Our target is a DUF465 domain-containing protein from Bacillota. The site we care about spans two helical stretches and the short loop between them, and our binder is an antibody Fv.

Here is the target: MDNQLYNQIKAVHEQYIKEQNRLEDEIDRLRREIVCLDNEDEIEALNKLVRIDDIKRKMVVEFIHSLDKIVEQ

And here is the starting design: VH: QVQLQQSGPRLVRPSQTLSLTCAISGDSVSSGESIWSWIRQSPSRGLEWLGRTALFSTWENEYAVSVKSRITVNPDTSRNQFTLQLNSVTPEDTALYYCARSDIQEAPYAFDYWGQGTLVTVSS VL: QSALTQPASVSGSPGQSITISCTGTSSTLGDKSVVTWYQQHPDKAPKVLLYYVSKRASGVSSRFSGSKSGNTASLTISGLQAEDQADYHCSSRDSSNQLVFGGGTKLTVL

Predicted starting complex, target first:
Amino acid sequence: MDNQLYNQIKAVHEQYIKEQNRLEDEIDRLRREIVCLDNEDEIEALNKLVRIDDIKRKMVVEFIHSLDKIVEQ
Amino acid sequence: QVQLQQSGPRLVRPSQTLSLTCAISGDSVSSGESIWSWIRQSPSRGLEWLGRTALFSTWENEYAVSVKSRITVNPDTSRNQFTLQLNSVTPEDTALYYCARSDIQEAPYAFDYWGQGTLVTVSS
Amino acid sequence: QSALTQPASVSGSPGQSITISCTGTSSTLGDKSVVTWYQQHPDKAPKVLLYYVSKRASGVSSRFSGSKSGNTASLTISGLQAEDQADYHCSSRDSSNQLVFGGGTKLTVL
Repeated sequence: MDNQLYNQIKAVHEQYIKEQNRLEDEIDRLRREIVCLDNEDEIEALNKLVRIDDIKRKMVVEFIHSLDKIVEQ
Repeated sequence: QVQLQQSGPRLVRPSQTLSLTCAISGDSVSSGESIWSWIRQSPSRGLEWLGRTALFSTWENEYAVSVKSRITVNPDTSRNQFTLQLNSVTPEDTALYYCARSDIQEAPYAFDYWGQGTLVTVSS
Repeated sequence: QSALTQPASVSGSPGQSITISCTGTSSTLGDKSVVTWYQQHPDKAPKVLLYYVSKRASGVSSRFSGSKSGNTASLTISGLQAEDQADYHCSSRDSSNQLVFGGGTKLTVL
């Protein structure tokens, strides 16, 4: 693997790690808000956002895992 | 199928610490979707929520005002369980103690699974 | 005393309908508050029947229904059966986010 390609892969890997952290922080923020609510419509609205972010987070984790395998070679 | 199995002593002396354990199967104590609570029941006061722990990136606790100076709820991720510690007990702490789960996605404080209950007597 | 007020007991005959009330204040059971109902048979843990006022938990018969008006929530059981004889508890969140319960209602099926 040449150095330019390796450095490009490492840059993308770093971007995905930052995105994973952002999504985890947002999910935690939403869940903290949900447990303070007492209104069904507000709770469901935030739970929909949590579900969307969790799907994105799982995809990002899979991309990071794939990049880890490439870099380890 | 989620199951909650309680354990702990049934007799505690005044001024001592009440400690109970709730072992979880069919779910993880580390699930970010679950809230892990302790509730007690007595003839004089009925059902009382005591507190909970939940994982929001870090473990965060919320306690009932009536016991908040004396209570700790702790997760144990290696054993997939959570514990209740209630300090400085008096006979007024005599009750049937339950652990319970709620699902943040479904309803944060509607308990869908309960332990079998542990009757704790505080007496000399 | 209990933050939510329930009648101590109610009774009905098989096939009848009964209603159990749960009354709070604006701080314990307001217009937007969610309400949960539990059934508890002797020597058993409570079992969730309804949450979000009227949503039935999985496996709960459509004979159980819930409503809320003002500061009062109601559990209605239609077509009473002998196995409905149990204690019934309501719960809500107060304005300080404390989970609170009613004193409980013993239902007797005559």

Binder residues carry H: or L: for the heavy or light chain, and target residues have no prefix. Numbering runs sequentially along each chain. Every structure, and every verdict on binding, is computed rather than measured.

We begin with L:Lys32Gln in CDR-L1, where the lysine only grazes Asp38 and Asn39 of the target loop. The modelled complex appears about as stable as the start, so we keep lysine. Glutamine hydrogen-bonds to Asn39, but H:Ile104 loses its backbone bond to Asn47, and the gains and losses may cancel.

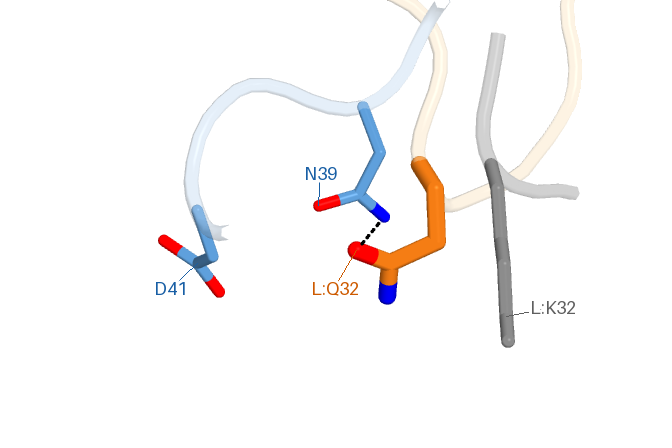
L:Lys32Gln near Asn39 and Asp41, with the old side chain gray, the new one orange and target residues blue. The close-ups each come from a single predicted structure, whose polar contacts are dashed; some don't hold up in repeat predictions, and the text doesn't count them.

Next comes H:Arg52Tyr/H:Phe56Glu in CDR-H2. The arginine brushes Val35, while the phenylalanine lies against Arg31, Arg32 and Val35. The pair is predicted to impair binding. No reliable pose emerges; losing the ring's packing is a plausible cause, but we cannot separate the two changes.

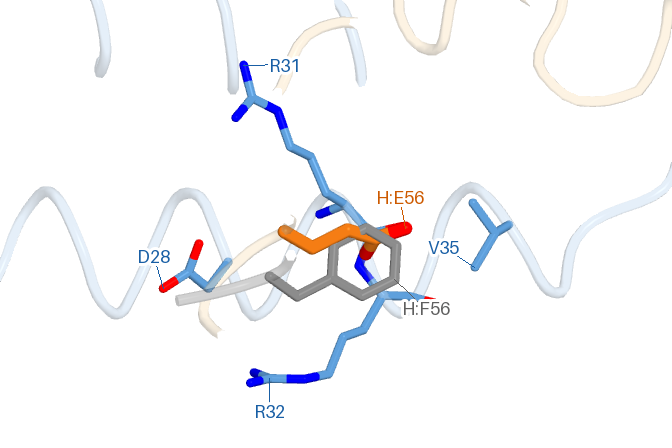
H:Phe56Glu laid onto the earlier pose, beside Asp28, Arg31, Arg32 and Val35.

H:Glu60Val removes a glutamate that rests against Arg32 and forms a salt bridge with it. Following this change, predicted binding is reduced. The pose is uncertain, but valine cannot pair with a charge, which probably explains the loss.

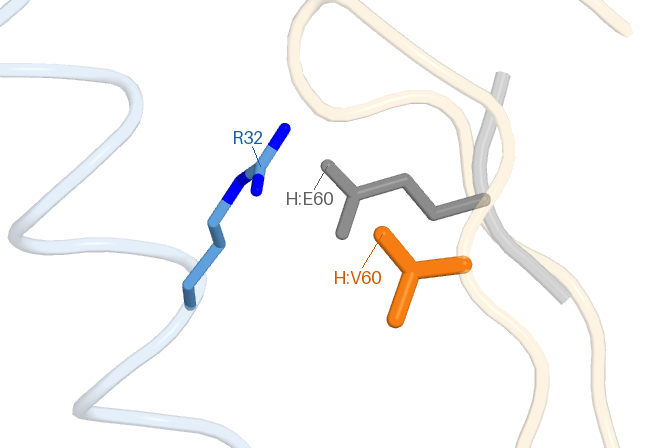
H:Glu60Val beside the target's Arg32.

In CDR-H3, H:Gln105Asp replaces a glutamine that meets Asn47 through packing and a backbone hydrogen bond. With aspartate in place, the binder is predicted to outperform the start, and we carry it forward. Aspartate forms a salt bridge with Arg31, H:Glu33 no longer sits near the like-charged Asp54, and H:Ile104 loses its bond to Asn47. The benefit could come from the electrostatics or simply from a shorter side chain.

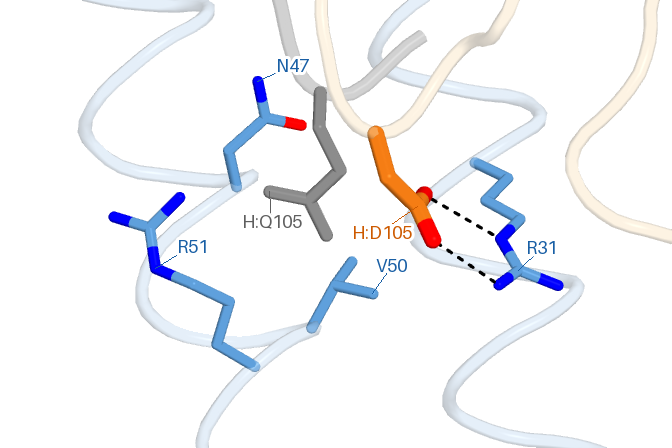
H:Gln105Asp among Arg31, Asn47, Val50 and Arg51.

H:Phe56Asp changes only the ring that covers Arg31, Arg32 and Val35. The modelled complex appears far less stable than the best design so far, and has no dependable pose. An acid beside two arginines sounds attractive, but arginine also offers a flat face and a hydrocarbon stem, which likely suit a ring better here.

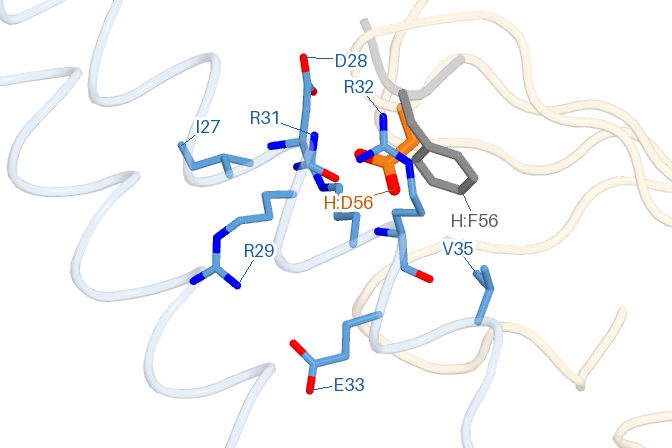
H:Phe56Asp laid onto the earlier pose, near Asp28, Arg31, Arg32 and Val35.

In CDR-L3, L:Arg93His replaces an arginine that hydrogen-bonds to the backbone of Val35. It hardly moves predicted binding, so arginine stays. Histidine bonds to the backbone of Leu37 instead, apparently a fair exchange.

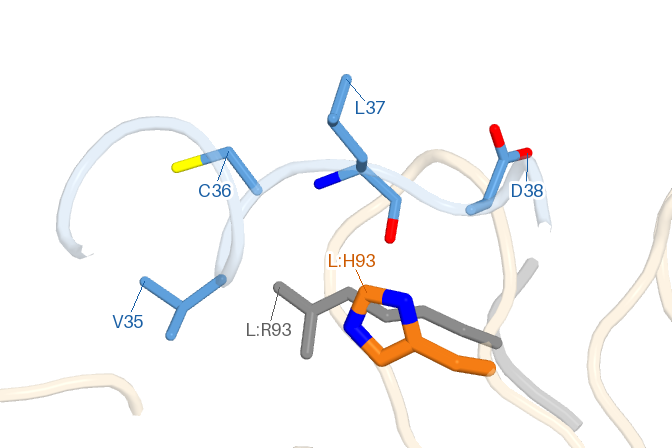
L:Arg93His beside Val35, Cys36, Leu37 and Asp38.

L:Ser33Thr adds a methyl group to a serine in faint contact with Asp38. Predicted binding is greatly enhanced, and this becomes the best design so far. Threonine makes backbone-mediated hydrogen bonds with Asp38, Asn39 and Glu40. Its neighbor L:Lys32 gains a salt bridge to Asp38, and H:Ile104 regains Asn47. The branched side chain may hold CDR-L1 in a shape that matches the target loop.

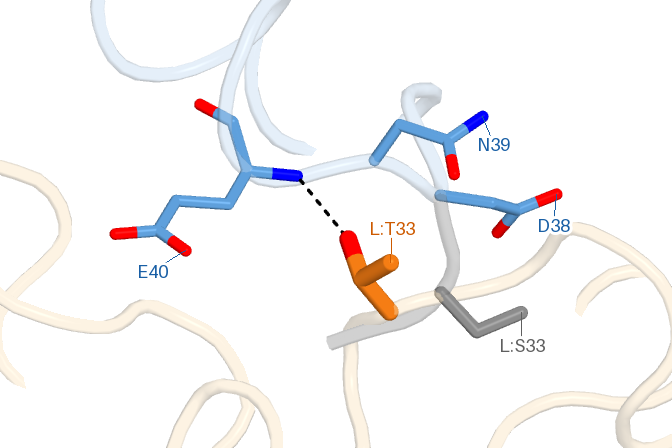
L:Ser33Thr alongside Asp38, Asn39 and Glu40.

H:Phe56Trp enlarges the ring lying on Arg31, Arg32 and Val35. With tryptophan in place, the binder is predicted to fall far behind the best design so far. Tryptophan keeps those contacts and adds Asp28, but H:Glu33 loses a salt bridge to Arg31. The extra bulk may disturb its surroundings, so touching more of the target need not help.

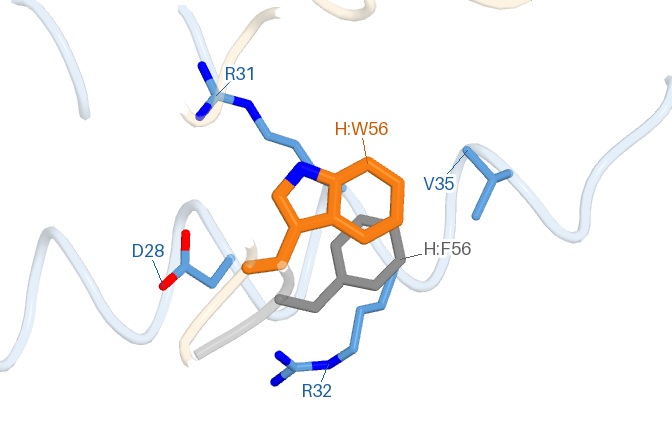
H:Phe56Trp with Asp28, Arg31, Arg32 and Val35.

Now consider H:Glu60Val/L:Asp31Glu, which removes the salt bridge to Arg32 and lengthens an acid at the edge of Asn39. The modelled complex appears much less stable, with no trustworthy pose. Valine was already unfavorable alone, so the missing bridge is a suspect, though the light-chain change may share the blame.

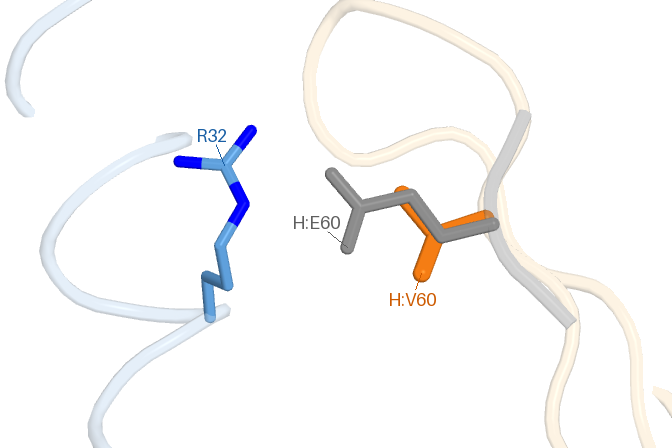
H:Glu60Val laid onto the earlier pose, next to Arg32.

H:Tyr109Leu/L:Lys55Gly alters a tyrosine that touches Val35 and bonds to the backbones of Val35 and Leu37, along with a lysine paired with Glu40. This design is worth a look, because predicted binding barely moves; we do not adopt it. Leucine makes only glancing contacts and glycine no steady ones. New packing, H:Ile35 against Val35 and H:Pro108 against Ile34, may compensate.

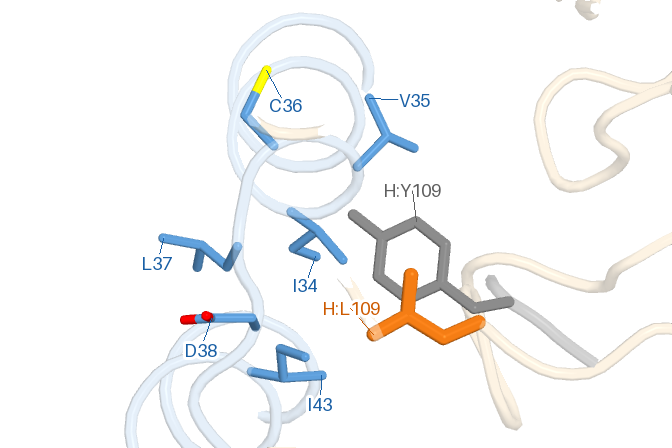
H:Tyr109Leu near Ile34, Val35, Leu37, Asp38 and Ile43.

L:Asn97Lys puts a long, charged side chain where asparagine just reaches Cys36. Following this change, predicted binding drops sharply. Lysine settles against Cys36, but H:Ile104 and H:Asp105 both lose their backbone bonds to Asn47, and L:Lys32 shifts its contacts. The local contact doesn't explain the drop; the wider rearrangement might.

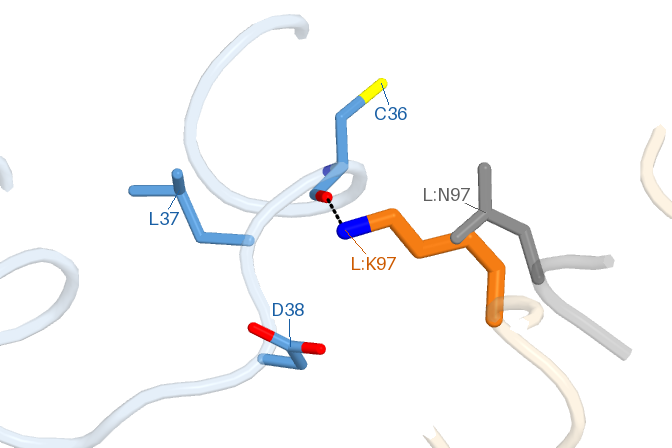
L:Asn97Lys beside Cys36, Leu37 and Asp38.

L:Arg93Glu reverses the charge of an arginine that, in the best design so far, forms a salt bridge with Asp38. With glutamate in place, the binder is expected to underperform by a wide margin. We have no firm pose, but repulsion from Asp38 would explain why an acid fails where a largely neutral histidine was tolerated.

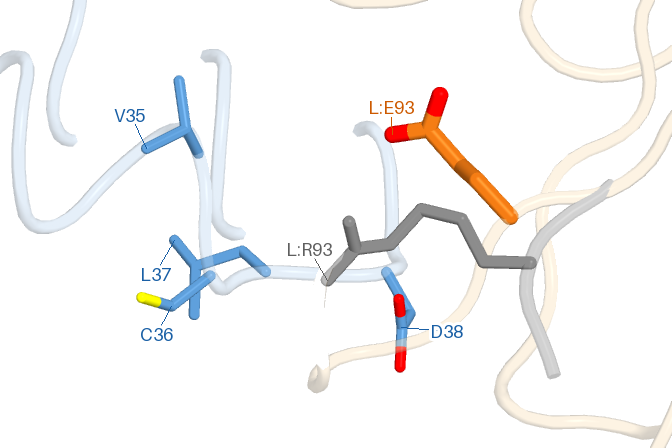
L:Arg93Glu laid onto the earlier pose, near Val35, Cys36, Leu37 and Asp38.

L:Lys32His replaces the lysine that now also pairs with Asp38. The modelled complex appears less stable. Histidine lies against Asn39, and L:Thr33 loses its bonds to Asp38 and Glu40. Glutamine was tolerated here before threonine arrived, so lysine may matter mainly once this network has formed.

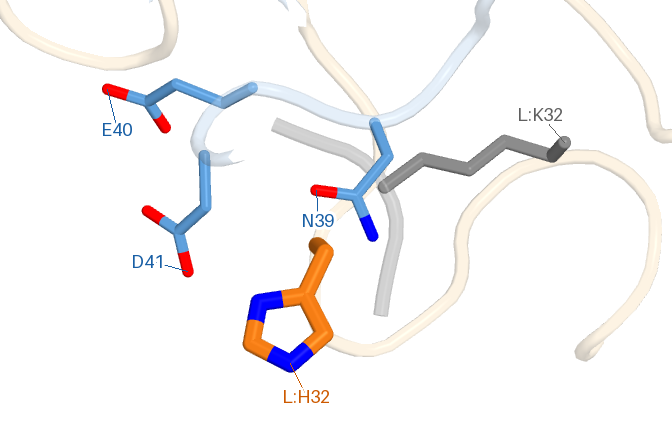
L:Lys32His near Asn39, Glu40 and Asp41, with the old binder laid onto the new pose.

H:Asp105Asn neutralizes the aspartate that bridges to Arg31 and makes a backbone bond to Asn47. It leaves predicted binding about where it was, and aspartate stays. Asparagine keeps the backbone bond without the bridge, which suggests that charge is not essential at this position.

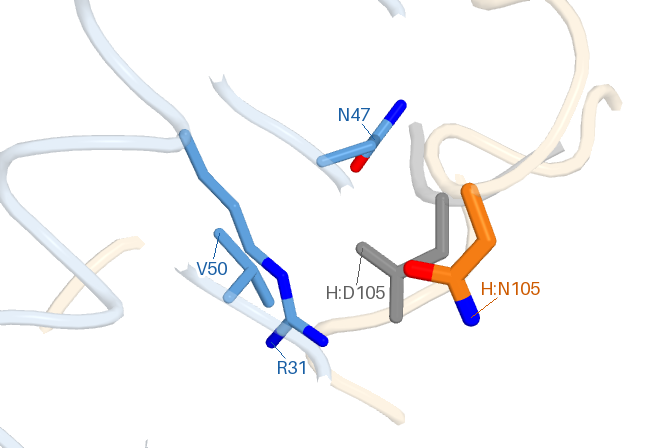
H:Asp105Asn with Arg31, Asn47 and Val50.

H:Tyr109Ser/L:Arg93Tyr replaces both the tyrosine on Val35 and Leu37 and the arginine paired with Asp38. Following these changes, predicted binding is reduced. Serine makes no lasting contact, and the new tyrosine only leans on Asp38, which also loses its bridge from L:Lys32. Leaving that acid without these partners may be costly, but either change could be responsible.

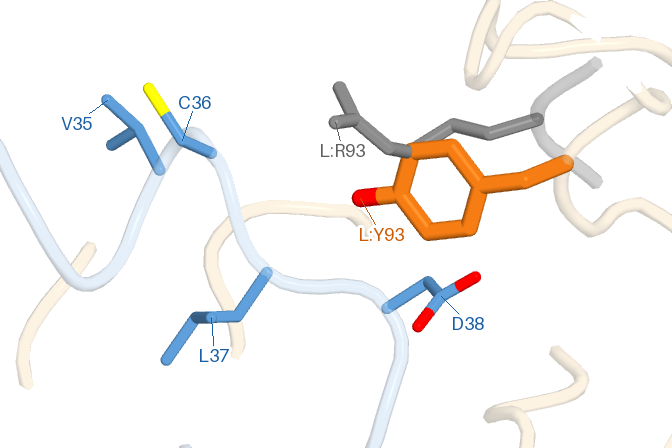
L:Arg93Tyr beside Val35, Cys36, Leu37 and Asp38.

H:Asp105Gln/H:Tyr109His restores glutamine where aspartate engages Arg31 and Asn47, and swaps the ring that meets Val35 and Leu37. With both in place, the binder is predicted to outperform the best design so far, and we keep them. Glutamine now packs against and hydrogen-bonds to both Asn47 and Arg51. Histidine retains the Val35 packing and the Leu37 bond, while H:Ile35 and H:Pro108 gain contact with Val35 and Ile34. Glutamine trailed aspartate earlier, so perhaps the smaller ring lets CDR-H3 sit differently, though histidine is never tested alone.

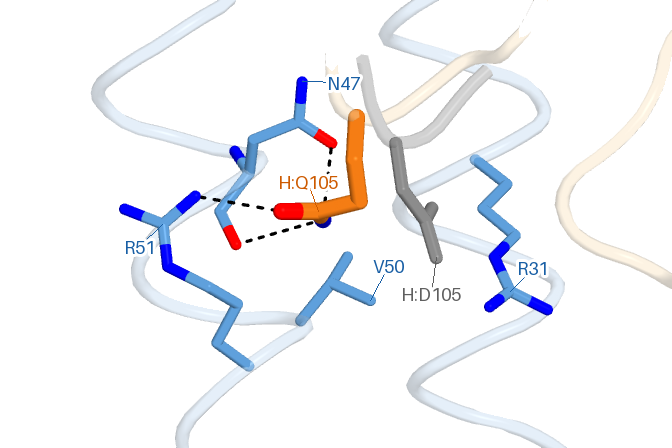
H:Asp105Gln among Arg31, Asn47, Val50 and Arg51.

That design is the best overall. It differs from the start only by H:Tyr109His/L:Ser33Thr, yet its predicted binding is far better, and its interface is modelled with confidence.

Here is its sequence: VH: QVQLQQSGPRLVRPSQTLSLTCAISGDSVSSGESIWSWIRQSPSRGLEWLGRTALFSTWENEYAVSVKSRITVNPDTSRNQFTLQLNSVTPEDTALYYCARSDIQEAPHAFDYWGQGTLVTVSS VL: QSALTQPASVSGSPGQSITISCTGTSSTLGDKTVVTWYQQHPDKAPKVLLYYVSKRASGVSSRFSGSKSGNTASLTISGLQAEDQADYHCSSRDSSNQLVFGGGTKLTVL

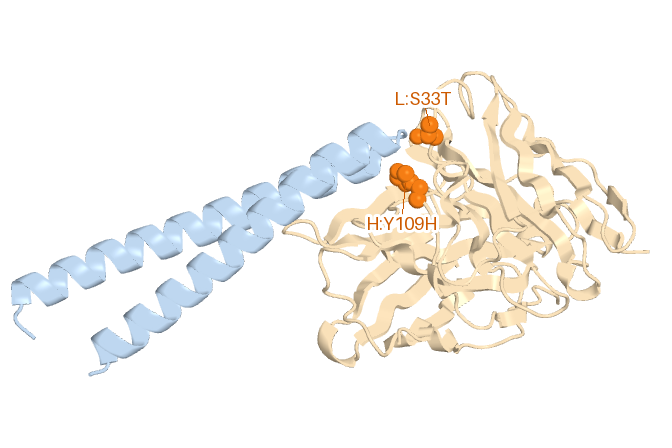
The final complex, with the target pale blue, the binder pale orange and side chains that differ from the start as orange spheres.

So what does this target want? Along the helix bearing Arg31, Arg32 and Val35, the predictions favor the modest aromatic ring of H:Phe56 and the acid of H:Glu60, with H:Ile104 adding hydrophobic packing. In CDR-H3 they favor the polar H:Gln105, reaching Asn47 and Arg51, together with the compact ring of H:His109. At the loop around Asp38, they favor the branched L:Thr33 and its backbone hydrogen bonds, supported by the positive charges of L:Lys32 and L:Arg93.

They argue against an acid or a bulkier ring in place of H:Phe56, valine for H:Glu60, an acid for L:Arg93, histidine for L:Lys32, and lysine for L:Asn97.